# Designing an antibody Fv against a TetR-family regulator

The target is a TetR-family regulatory protein from Actinomycetes, possibly a single domain of it. The site is a largely helical, arginine-rich surface with adjoining loops.

Target sequence: MLLVTATNDLRERRRLATQGEIEAVALELFAERGSERTTVEDIAAAAGVSQRTFFRYFPTKEDAALGVNRSFQEAFTAELARGRNVFEAVEATLAGLRTRDGAVERLLRVRCLLARDDNLNRAAIAFDTQACHSNQKLMGGTLRARVVMETVSVALRASLDDWALRRHDGEDADLLEIFREACRYTNLTETP

Starting Fv: VH: EVQLVQSGAEVKKPGSSVKVSCKASGYTFSSSSINWVRQAPGQGLEWMGEIDLEDDEIFYAQKFQGRVTITADKSTSTAYMELSSLRSEDTAVYYCARSGDREGRGAALAYWGQGTTVTVSS VL: DIQMTQSPSSLSASVGDRVTITCRISENSRFKLAWYQQKPGKAPKLLIYADDKLEDGVPSRFSGSGSGTDFTLTISSLQPEDFATYYCQHYSRDSLTFGQGTKLEIK

Predicted complex (target, then binder):
């Protein structure tokens, strides 16, 4: 029997298997078993897609956990393109999370997972490092651009870690306010 | 152990069609993808399309959209590529290749058929 | 669309030489590259996948490296059987793309 021509049933299965569904399944399995004990085959089966379809969206299993990192980078570069300085762009990106349904909760879930999964944390750091270098090039690749981007990246990561700890402990911590505080310790905060 | 065996060489006239087969053995046919790649004499490799046999989804390179039809028969573990409205520039070796066969390889093509020479001449 | 530039298009070298072949993509990509060897009349053979992972049965003199936009295949000590054409390959969601090839010839 030929099962290779597109049909309504096959296209509907594919519509149900979305990038977001694969990401959600991956995060669940990573939280349950750890990322090193979870395979692409496990994620694909649980999401109802082929391994090949997994690789259409994600080059590695770890990348399926980094959707929030990619979304942040995308929003950040859009804010830079609007003429914001680096600090303003981060603030605008963080503020934007508060207006999107479930975005803050997804970020928190990922940060908590990274805190206890070394393999995923290494992948996140690698992504963020490459994003930081890309941002430096966008800003002209000068020494100033490198220092500003590295400093803001450190402040942001420290803020995310501190925020996740406070939220885990039951505090109603505000990520944007924590970031503003972290920036004051750097002496690089720009007006307004 | 994994083998992809293709149909034999063909000589075709312009305007006709050709259908190349690729019979798979040594693995579960429906658990991965079959790609079609061609190579004109003295030229590089050119991807034509892919059939994902687990999800039953087909992808075509834009250059071939409308002229190429990729199918498979799971009962015989055989994939097919049909190219219509043949022209002399379609003279090439046509390969099938398996992707998605194991974690870590992504879309890399670890297993290839032996190739099928298609010659289009008047 | 990610465009790929493979260089050089041809290369002459002697047995024992260290050889490098580069593949440049038009923008940073989250996805990985693969490298293939092809001898006349034969199907391509996978050498390297996922940028730098050596395929089973491939000699350790072959290695892949690079990140971002620049990727390199290295043959550390060229052997007579290594004279062939080499291709890099990258994929996107809907398609696969090959570099135009590098012909490695005996000097």
């Amino acid at each position: 029997m030929l099962l290779v021509t597109a049909t309504n049933d096959l296209r509907e299965r594919r519509r149900l298997a979305t990038q977001g569904e694969i990401e959600a399944v991956a995060l669940e399995l990573f939280a349950e078993r750890g990322s090193e004990r979870t395979t692409v085959e496990d994620i694909a089966a649980a999401a109802g897609v082929s391994q090949r379809t997994f690789f259409r969206y994600f080059p590695t299993k770890e990348d399926a956990a980094l959707g929030v990192n990619r979304s942040f980078q995308e929003a950040f570069t859009a804010e830079l393109a609007r003429g914001r300085n680096v600090f303003e762009a981060v603030e605008a990106t963080l503020a934007g999370l508060r207006t999107r349904d479930g975005a803050v909760e997804r970020l928190l879930r990922v940060r908590c997972l990274l805190a206890r999964d070394d393999n995923l944390n290494r992948a996140a750091i690698a992504f963020d490092t490459q994003a930081c270098h890309s941002n430096q090039k966008l800003m002209g690749g000068t020494l100033r651009a490198r220092v500003v981007m590295e400093t803001v990246s450190v402040a942001l990561r420290a803020s995310l870690d501190d925020w996740a700890l406070r939220r885990h402990d039951g505090e109603d911590a505000d990520l944007l306010e924590i970031f503003r505080e972290a920036c004051r310790y750097t002496n690089l905060t720009e007006t307004p | 152990e994994v083998q992809l065996v293709q149909s034999g060489a063909e000589v075709k006239k312009p305007g006709s069609s050709v259908k190349v087969s690729c019979k798979a053995s040594g693995y579960t046919f429906s658990s991965s993808s079959i790609n079609w790649v061609r190579q004109a004499p003295g030229q590089g490799l050119e991807w034509m399309g892919e059939i994902d046999l687990e999800d039953d989804e087909i992808f075509y390179a834009q250059k071939f959209q409308g002229r190429v039809t990729i199918t498979a028969d799971k009962s015989t573990s055989t994939a097919y590529m049909e190219l219509s409205s043949l022209r002399s520039e379609d003279t090439a070796v046509y390969y099938c290749a398996r992707s998605g066969d194991r974690e870590g390889r992504g879309a890399a093509l670890a297993y290839w058929g032996q190739g099928t020479t298609v010659t289009v001449s008047s | 669309d990610i465009q790929m530039t493979q260089s050089p298009s041809s290369l002459s070298a002697s047995v024992g030489d260290r050889v490098t072949i580069t593949c440049r993509i038009s923008e940073n990509s989250r996805f990985k590259l693969a490298w293939y060897q092809q001898k006349p009349g034969k199907a391509p053979k996978l050498l390297i996948y996922a940028d730098d992972k050596l395929e089973d049965g491939v000699p350790s003199r072959f290695s892949g490296s690079g990140s971002g936009t620049d990727f390199t295949l290295t043959i550390s000590s060229l052997q007579p059987e290594d004279f062939a054409t080499y291709y890099c390959q990258h994929y996107s969601r809907d398609s696969l793309t090959f570099g135009q090839g590098t012909k490695l010839e005996i000097k």

H: and L: mark the binder's heavy and light chains, and unprefixed residues are the target's. Numbering runs sequentially along each chain. Every structure and binding effect here is a computed estimate, and none has been measured. Each mutant is compared with the parent, the best design so far.

## 1. H:S99P/H:A107W

In CDR-H3, H:S99 and H:A107 only graze R52. The H:S99P/H:A107W variant is predicted to bind worse. Both new rings meet R52, and the tryptophan also reaches R56, but H:D52 and H:D55 lose hydrogen bonds around S50. The added bulk may displace CDR-H2.

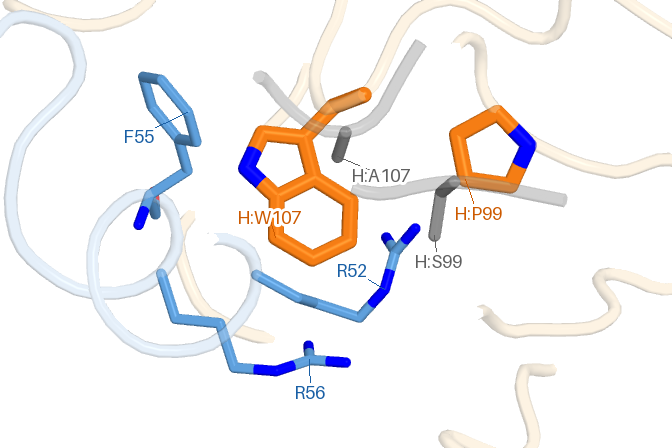
H:A107W and H:S99P beside R52, F55 and R56, with old side chains gray, new ones orange and target residues blue. Throughout, dashed lines are the polar contacts of just the one model drawn; the description keeps to bonds found in a majority of the models.

## 2. H:E54T/L:N28L/L:R30W

H:E54 rests on S50, and L:N28 hydrogen-bonds to S134. L:R30 bonds to the Y57 backbone, pairs with D63 and lies against P59 and R70. The triple substitution sharply reduces predicted affinity. The mutant cannot be placed reliably, so its contacts are unknown. Stripping polar groups from CDR-L1 is a plausible cause.

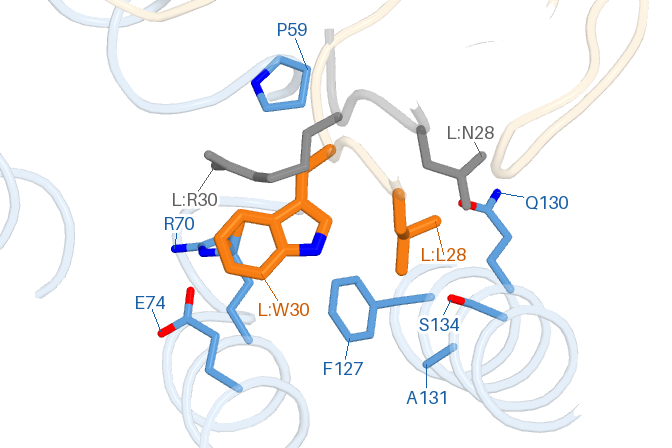
L:R30W and L:N28L with P59, R70 and S134.

## 3. H:D56P/L:F31Y

H:D56 has no lasting target contact, while L:F31 lies against R56, Y57 and P59. Modeling suggests that the binder retains its affinity, and the parent stays. The proline remains off the target. The tyrosine gains a hydrogen bond to the R56 backbone but leaves Y57, perhaps an even trade.

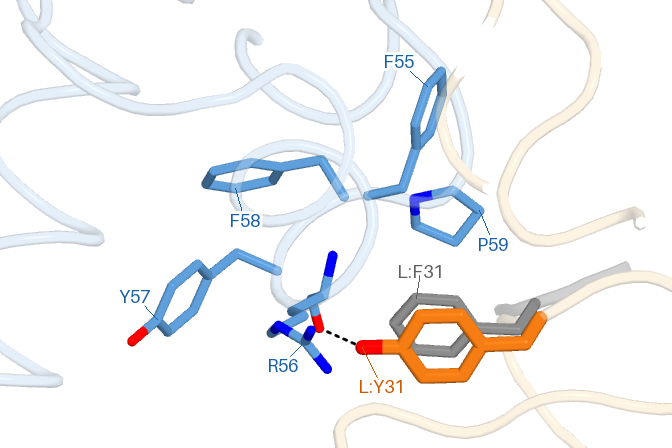
L:F31Y with R56, Y57 and P59.

## 4. H:A107V/L:Y91F

H:A107 brushes R52, and L:Y91 in CDR-L3 brushes F55 and P59. H:A107V/L:Y91F is predicted to be favorable for binding and becomes the parent. The valine settles against R52 and the phenylalanine against R56. Arginine has a hydrocarbon stem beneath its charged tip, which probably suits these nonpolar side chains.

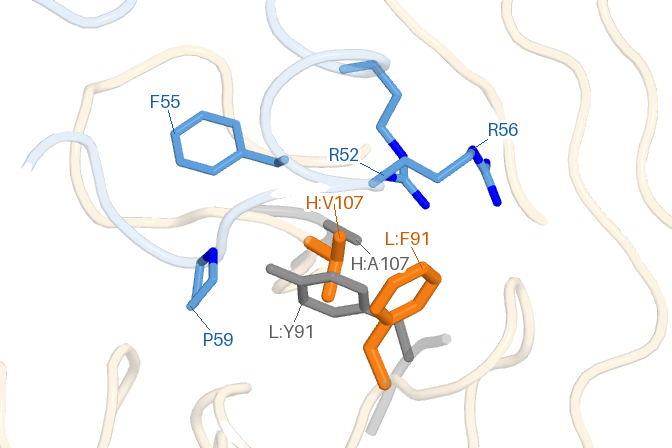
L:Y91F and H:A107V with R52, F55, R56 and P59.

## 5. H:G104F/L:R30K/L:D94E

H:G104 skims F55, L:R30 holds Y57, P59 and D63, and L:D94 forms a salt bridge with R56. This form of the binder is expected to grip much less tightly. The lysine keeps P59 and D63 but loses the Y57 backbone bond, the glutamate pairs with R15 instead of R56, and the phenylalanine hardly reaches Q51. Any of these could contribute, but retaining charges is evidently not enough.

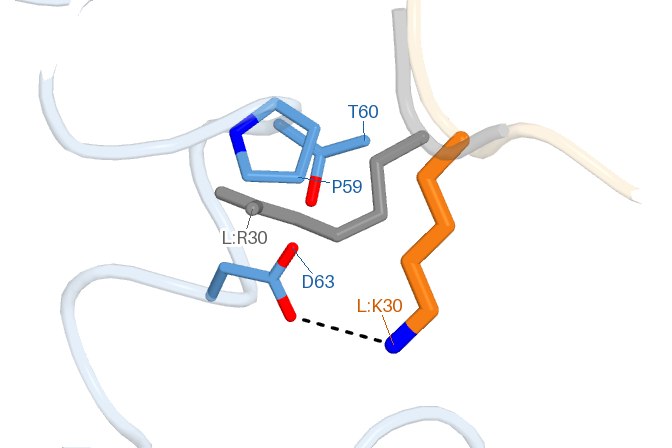
L:R30K with P59, T60 and D63, the old binder laid onto the new pose.

## 6. H:D101E/H:V107Q

H:D101 grazes Q51, and H:V107 sits against R52. In the prediction, the pair is a regression from the parent. The glutamate stays marginal, while the glutamine reaches P59 and bonds to the F55 backbone. H:D52 and H:D55 lose hydrogen bonds to T53 and S50, which may outweigh the gains in CDR-H3.

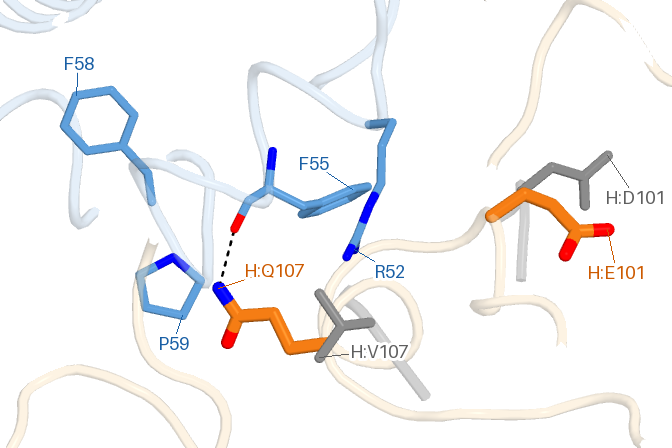
H:V107Q and H:D101E with R52, F55 and P59.

## 7. H:E103D/L:F91D

H:E103 has no persistent contact in this parent, and L:F91 leans on R56. The variant is predicted to bind worse. H:D103 picks up V40, but L:D91 only skims F55. A short carboxylate probably cannot replace the ring's broad nonpolar surface.

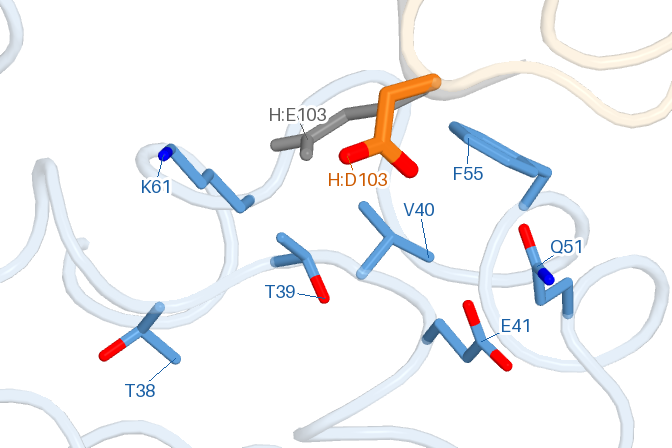
H:E103D with T39, V40 and E41.

## 8. H:E54F/H:R105L/L:R30I

H:E54 touches S50, H:R105 has no regular partner, and L:R30 engages Y57, P59, R70 and D63. The substitution greatly reduces modeled affinity. The phenylalanine spreads over G48, V49 and S50, the leucine finds no partner, and the isoleucine keeps only P59. Loss of the D63 salt bridge and of the bonds from H:D52 and H:D55 to S50 likely outweighs the added packing.

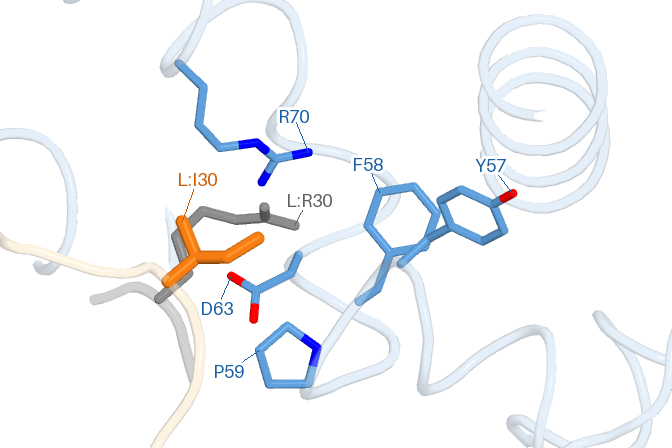
L:R30I with Y57, P59, D63 and R70.

## 9. H:E54Q/H:G106A/L:F31M

H:E54 lies on S50, H:G106 brushes F55, and L:F31 covers R56, Y57 and P59. Modeling suggests that the binder gains affinity, and all three edits carry forward. The glutamine keeps S50, and the methionine fits against F55 and P59. The alanine touches Q51 and makes a backbone hydrogen bond to R52, which H:N35 and H:S99 now also engage. A closer fit around R52 may explain the gain, which comes even though L:R30 loses its Y57 bond.

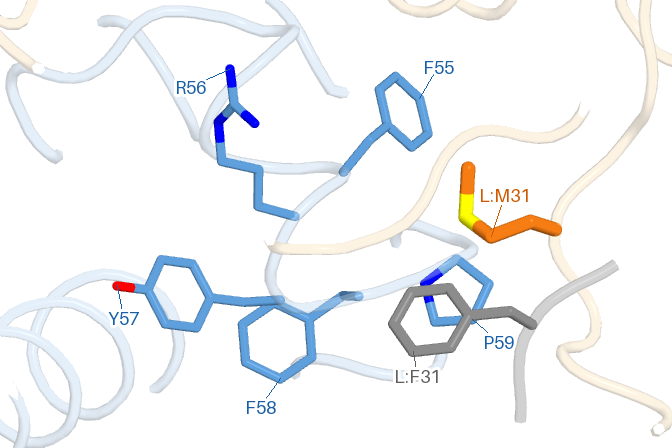
L:F31M with F55, R56, Y57 and P59.

## 10. L:R93D/L:D94G

L:R93 lies along R15, R56 and Y57, close to the like charge of R15, and its backbone bonds to R56. L:D94 now pairs with R15. L:R93D/L:D94G is predicted to be unfavorable for binding. L:D93 takes over the salt bridge and keeps the backbone bond, while the glycine just grazes R56. Relieving the repulsion apparently does not repay the lost arginine packing.

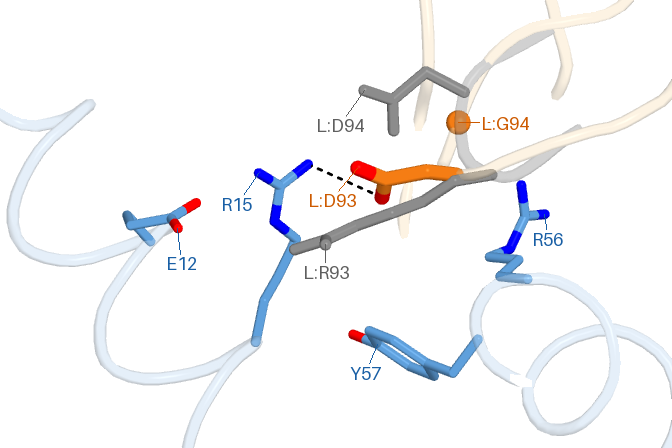
L:R93D and L:D94G with R15, R56 and Y57.

## 11. H:A106I/H:V107E/H:A108P

H:A106 engages Q51 and R52, H:V107 now rests on F55, and H:A108 skims R52. This form is expected to grip far less tightly. The isoleucine moves to F55 and P59, and neither the glutamate nor the proline holds a contact. H:N35 and H:S99 release R52, and H:E103 loses its backbone bond to Q51, suggesting that the loop no longer seats properly.

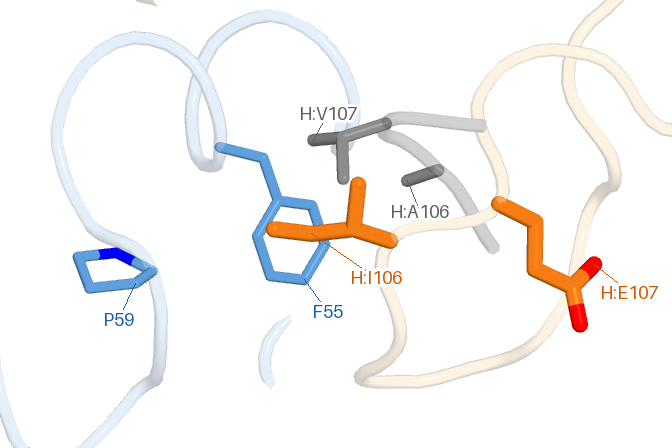
H:A106I and H:V107E with F55 and P59, the old binder laid onto the new pose.

## 12. H:R102G/L:M31F

H:R102 only brushes Q51, and L:M31 sits on F55 and P59. The computed result is a step back from the parent. The restored phenylalanine returns to R56, Y57 and P59, and the glycine stays marginal. The contacts give no clear explanation: methionine may fit better, or glycine may loosen CDR-H3.

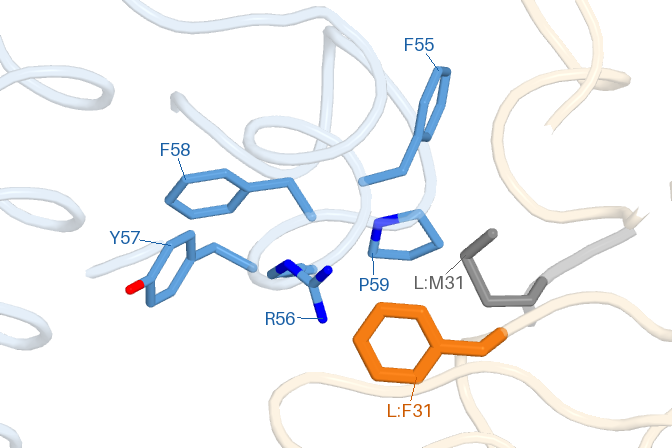
L:M31F with F55, R56, Y57 and P59.

## 13. H:E103G/L:F91D

H:E103 bonds to Q51 through its backbone, and L:F91 now spans R52, F55 and R56. The variant is predicted to bind far worse. The glycine keeps the backbone bond. The aspartate forms a salt bridge with R52, but H:N35, H:S99 and H:A106 lose interactions with that arginine. As in mutant 7, charge seems a poor substitute for the ring.

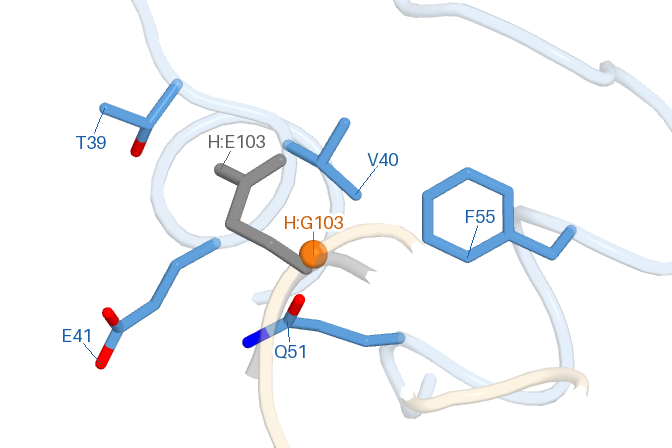
H:E103G with V40, Q51 and F55.

## 14. H:N35W/H:F59E

H:N35 in CDR-H1 hydrogen-bonds to R52, and H:F59 in CDR-H2 lies against R56. The substitution lowers predicted affinity. The pose shifts, leaving the tryptophan scarcely in contact with R52 and the glutamate paired with R11. H:E57 gains a salt bridge to R56, but H:E50 and H:D52 lose theirs. Disturbing the setting of R52 and R56 is the likely cost.

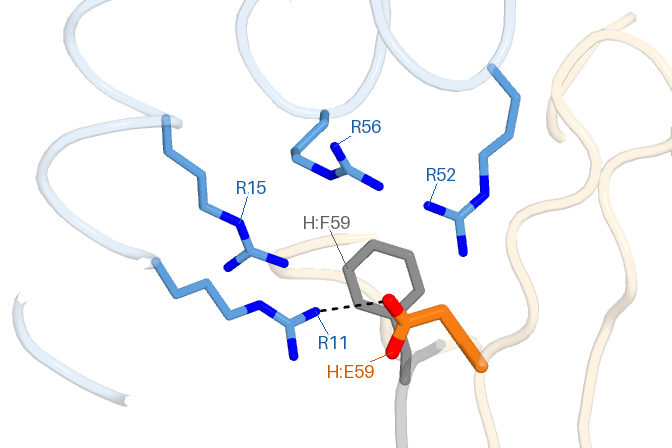
H:F59E with R11, R15, R52 and R56.

## 15. H:E57K/L:L96G

H:E57 grazes R11, and L:L96 grazes R52. Modeling suggests that the binder loses much of its affinity. The lysine touches T53, the glycine has no stable contact, and the salt bridge from H:D52 to R56 disappears. A positive charge probably suits this arginine-rich surface poorly, and removing the leucine may weaken support between the chains.

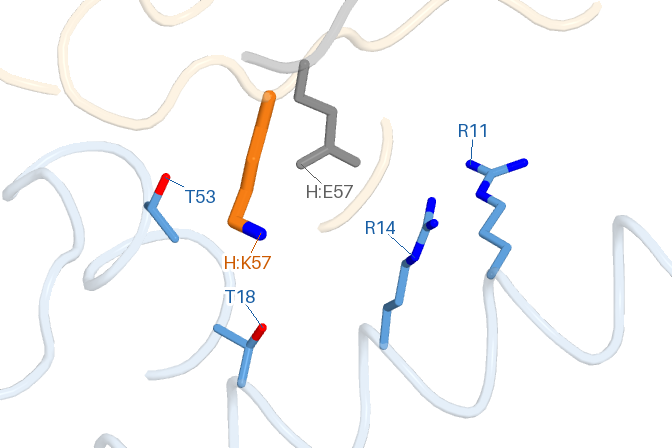
H:E57K with R11, R14 and T53.

## 16. H:I58D/H:G104L

H:I58 brushes R11, and H:G104 makes no steady contact. H:I58D/H:G104L is predicted to be favorable for binding, and both edits are kept. H:D58 makes a backbone hydrogen bond to R11, and the leucine lies against F55. Extra negative charge near R11 and nonpolar cover for F55 could both help. The phenylalanine in mutant 5 made no such contact with F55.

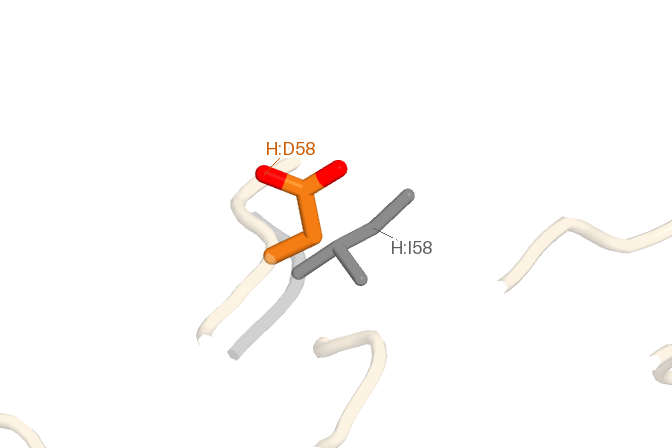
H:I58D, with no target residue close enough to be drawn.

## What the target wants from a binder

Mutant 16 is the best design overall, with a confidently modeled interface and much stronger predicted binding than the start. It carries H:E54Q/H:I58D/H:G104L/H:G106A/H:A107V and L:F31M/L:Y91F.

Final Fv: VH: EVQLVQSGAEVKKPGSSVKVSCKASGYTFSSSSINWVRQAPGQGLEWMGEIDLQDDEDFYAQKFQGRVTITADKSTSTAYMELSSLRSEDTAVYYCARSGDRELRAVALAYWGQGTTVTVSS VL: DIQMTQSPSSLSASVGDRVTITCRISENSRMKLAWYQQKPGKAPKLLIYADDKLEDGVPSRFSGSGSGTDFTLTISSLQPEDFATYYCQHFSRDSLTFGQGTKLEIK

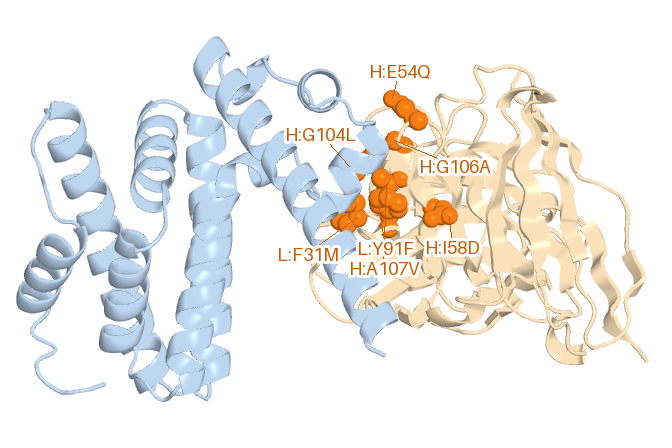
The final complex, with the target pale blue, the binder pale orange and side chains that differ from the start as orange spheres.

Because edits came in groups, preferences at single positions are inferences. The predictions favor acidic and polar partners for the target's arginines: H:E50 for R52 and R56, H:D52 for R56, H:S33 and H:N35 for R52, H:E57 for R11, and L:D94 for R15. H:D55 supplies hydrogen bonds to S50 and T53.

They also favor nonpolar cover for F55, P59 and the arginine stems. This means rings at L:F91 and H:F59, medium-sized chains at H:L104 and L:M31, and compact ones at H:A106 and H:V107. Arginine is worth keeping at L:R30, opposite D63, and at L:R93, along R56 and Y57, since every mutant replacing either fares worse.

The predictions argue against bulky or polar replacements for H:V107, bulk at H:N35 or H:A106, positive charge at H:E57, and trading the L:F91 or H:F59 ring for an acid, even when that creates a salt bridge.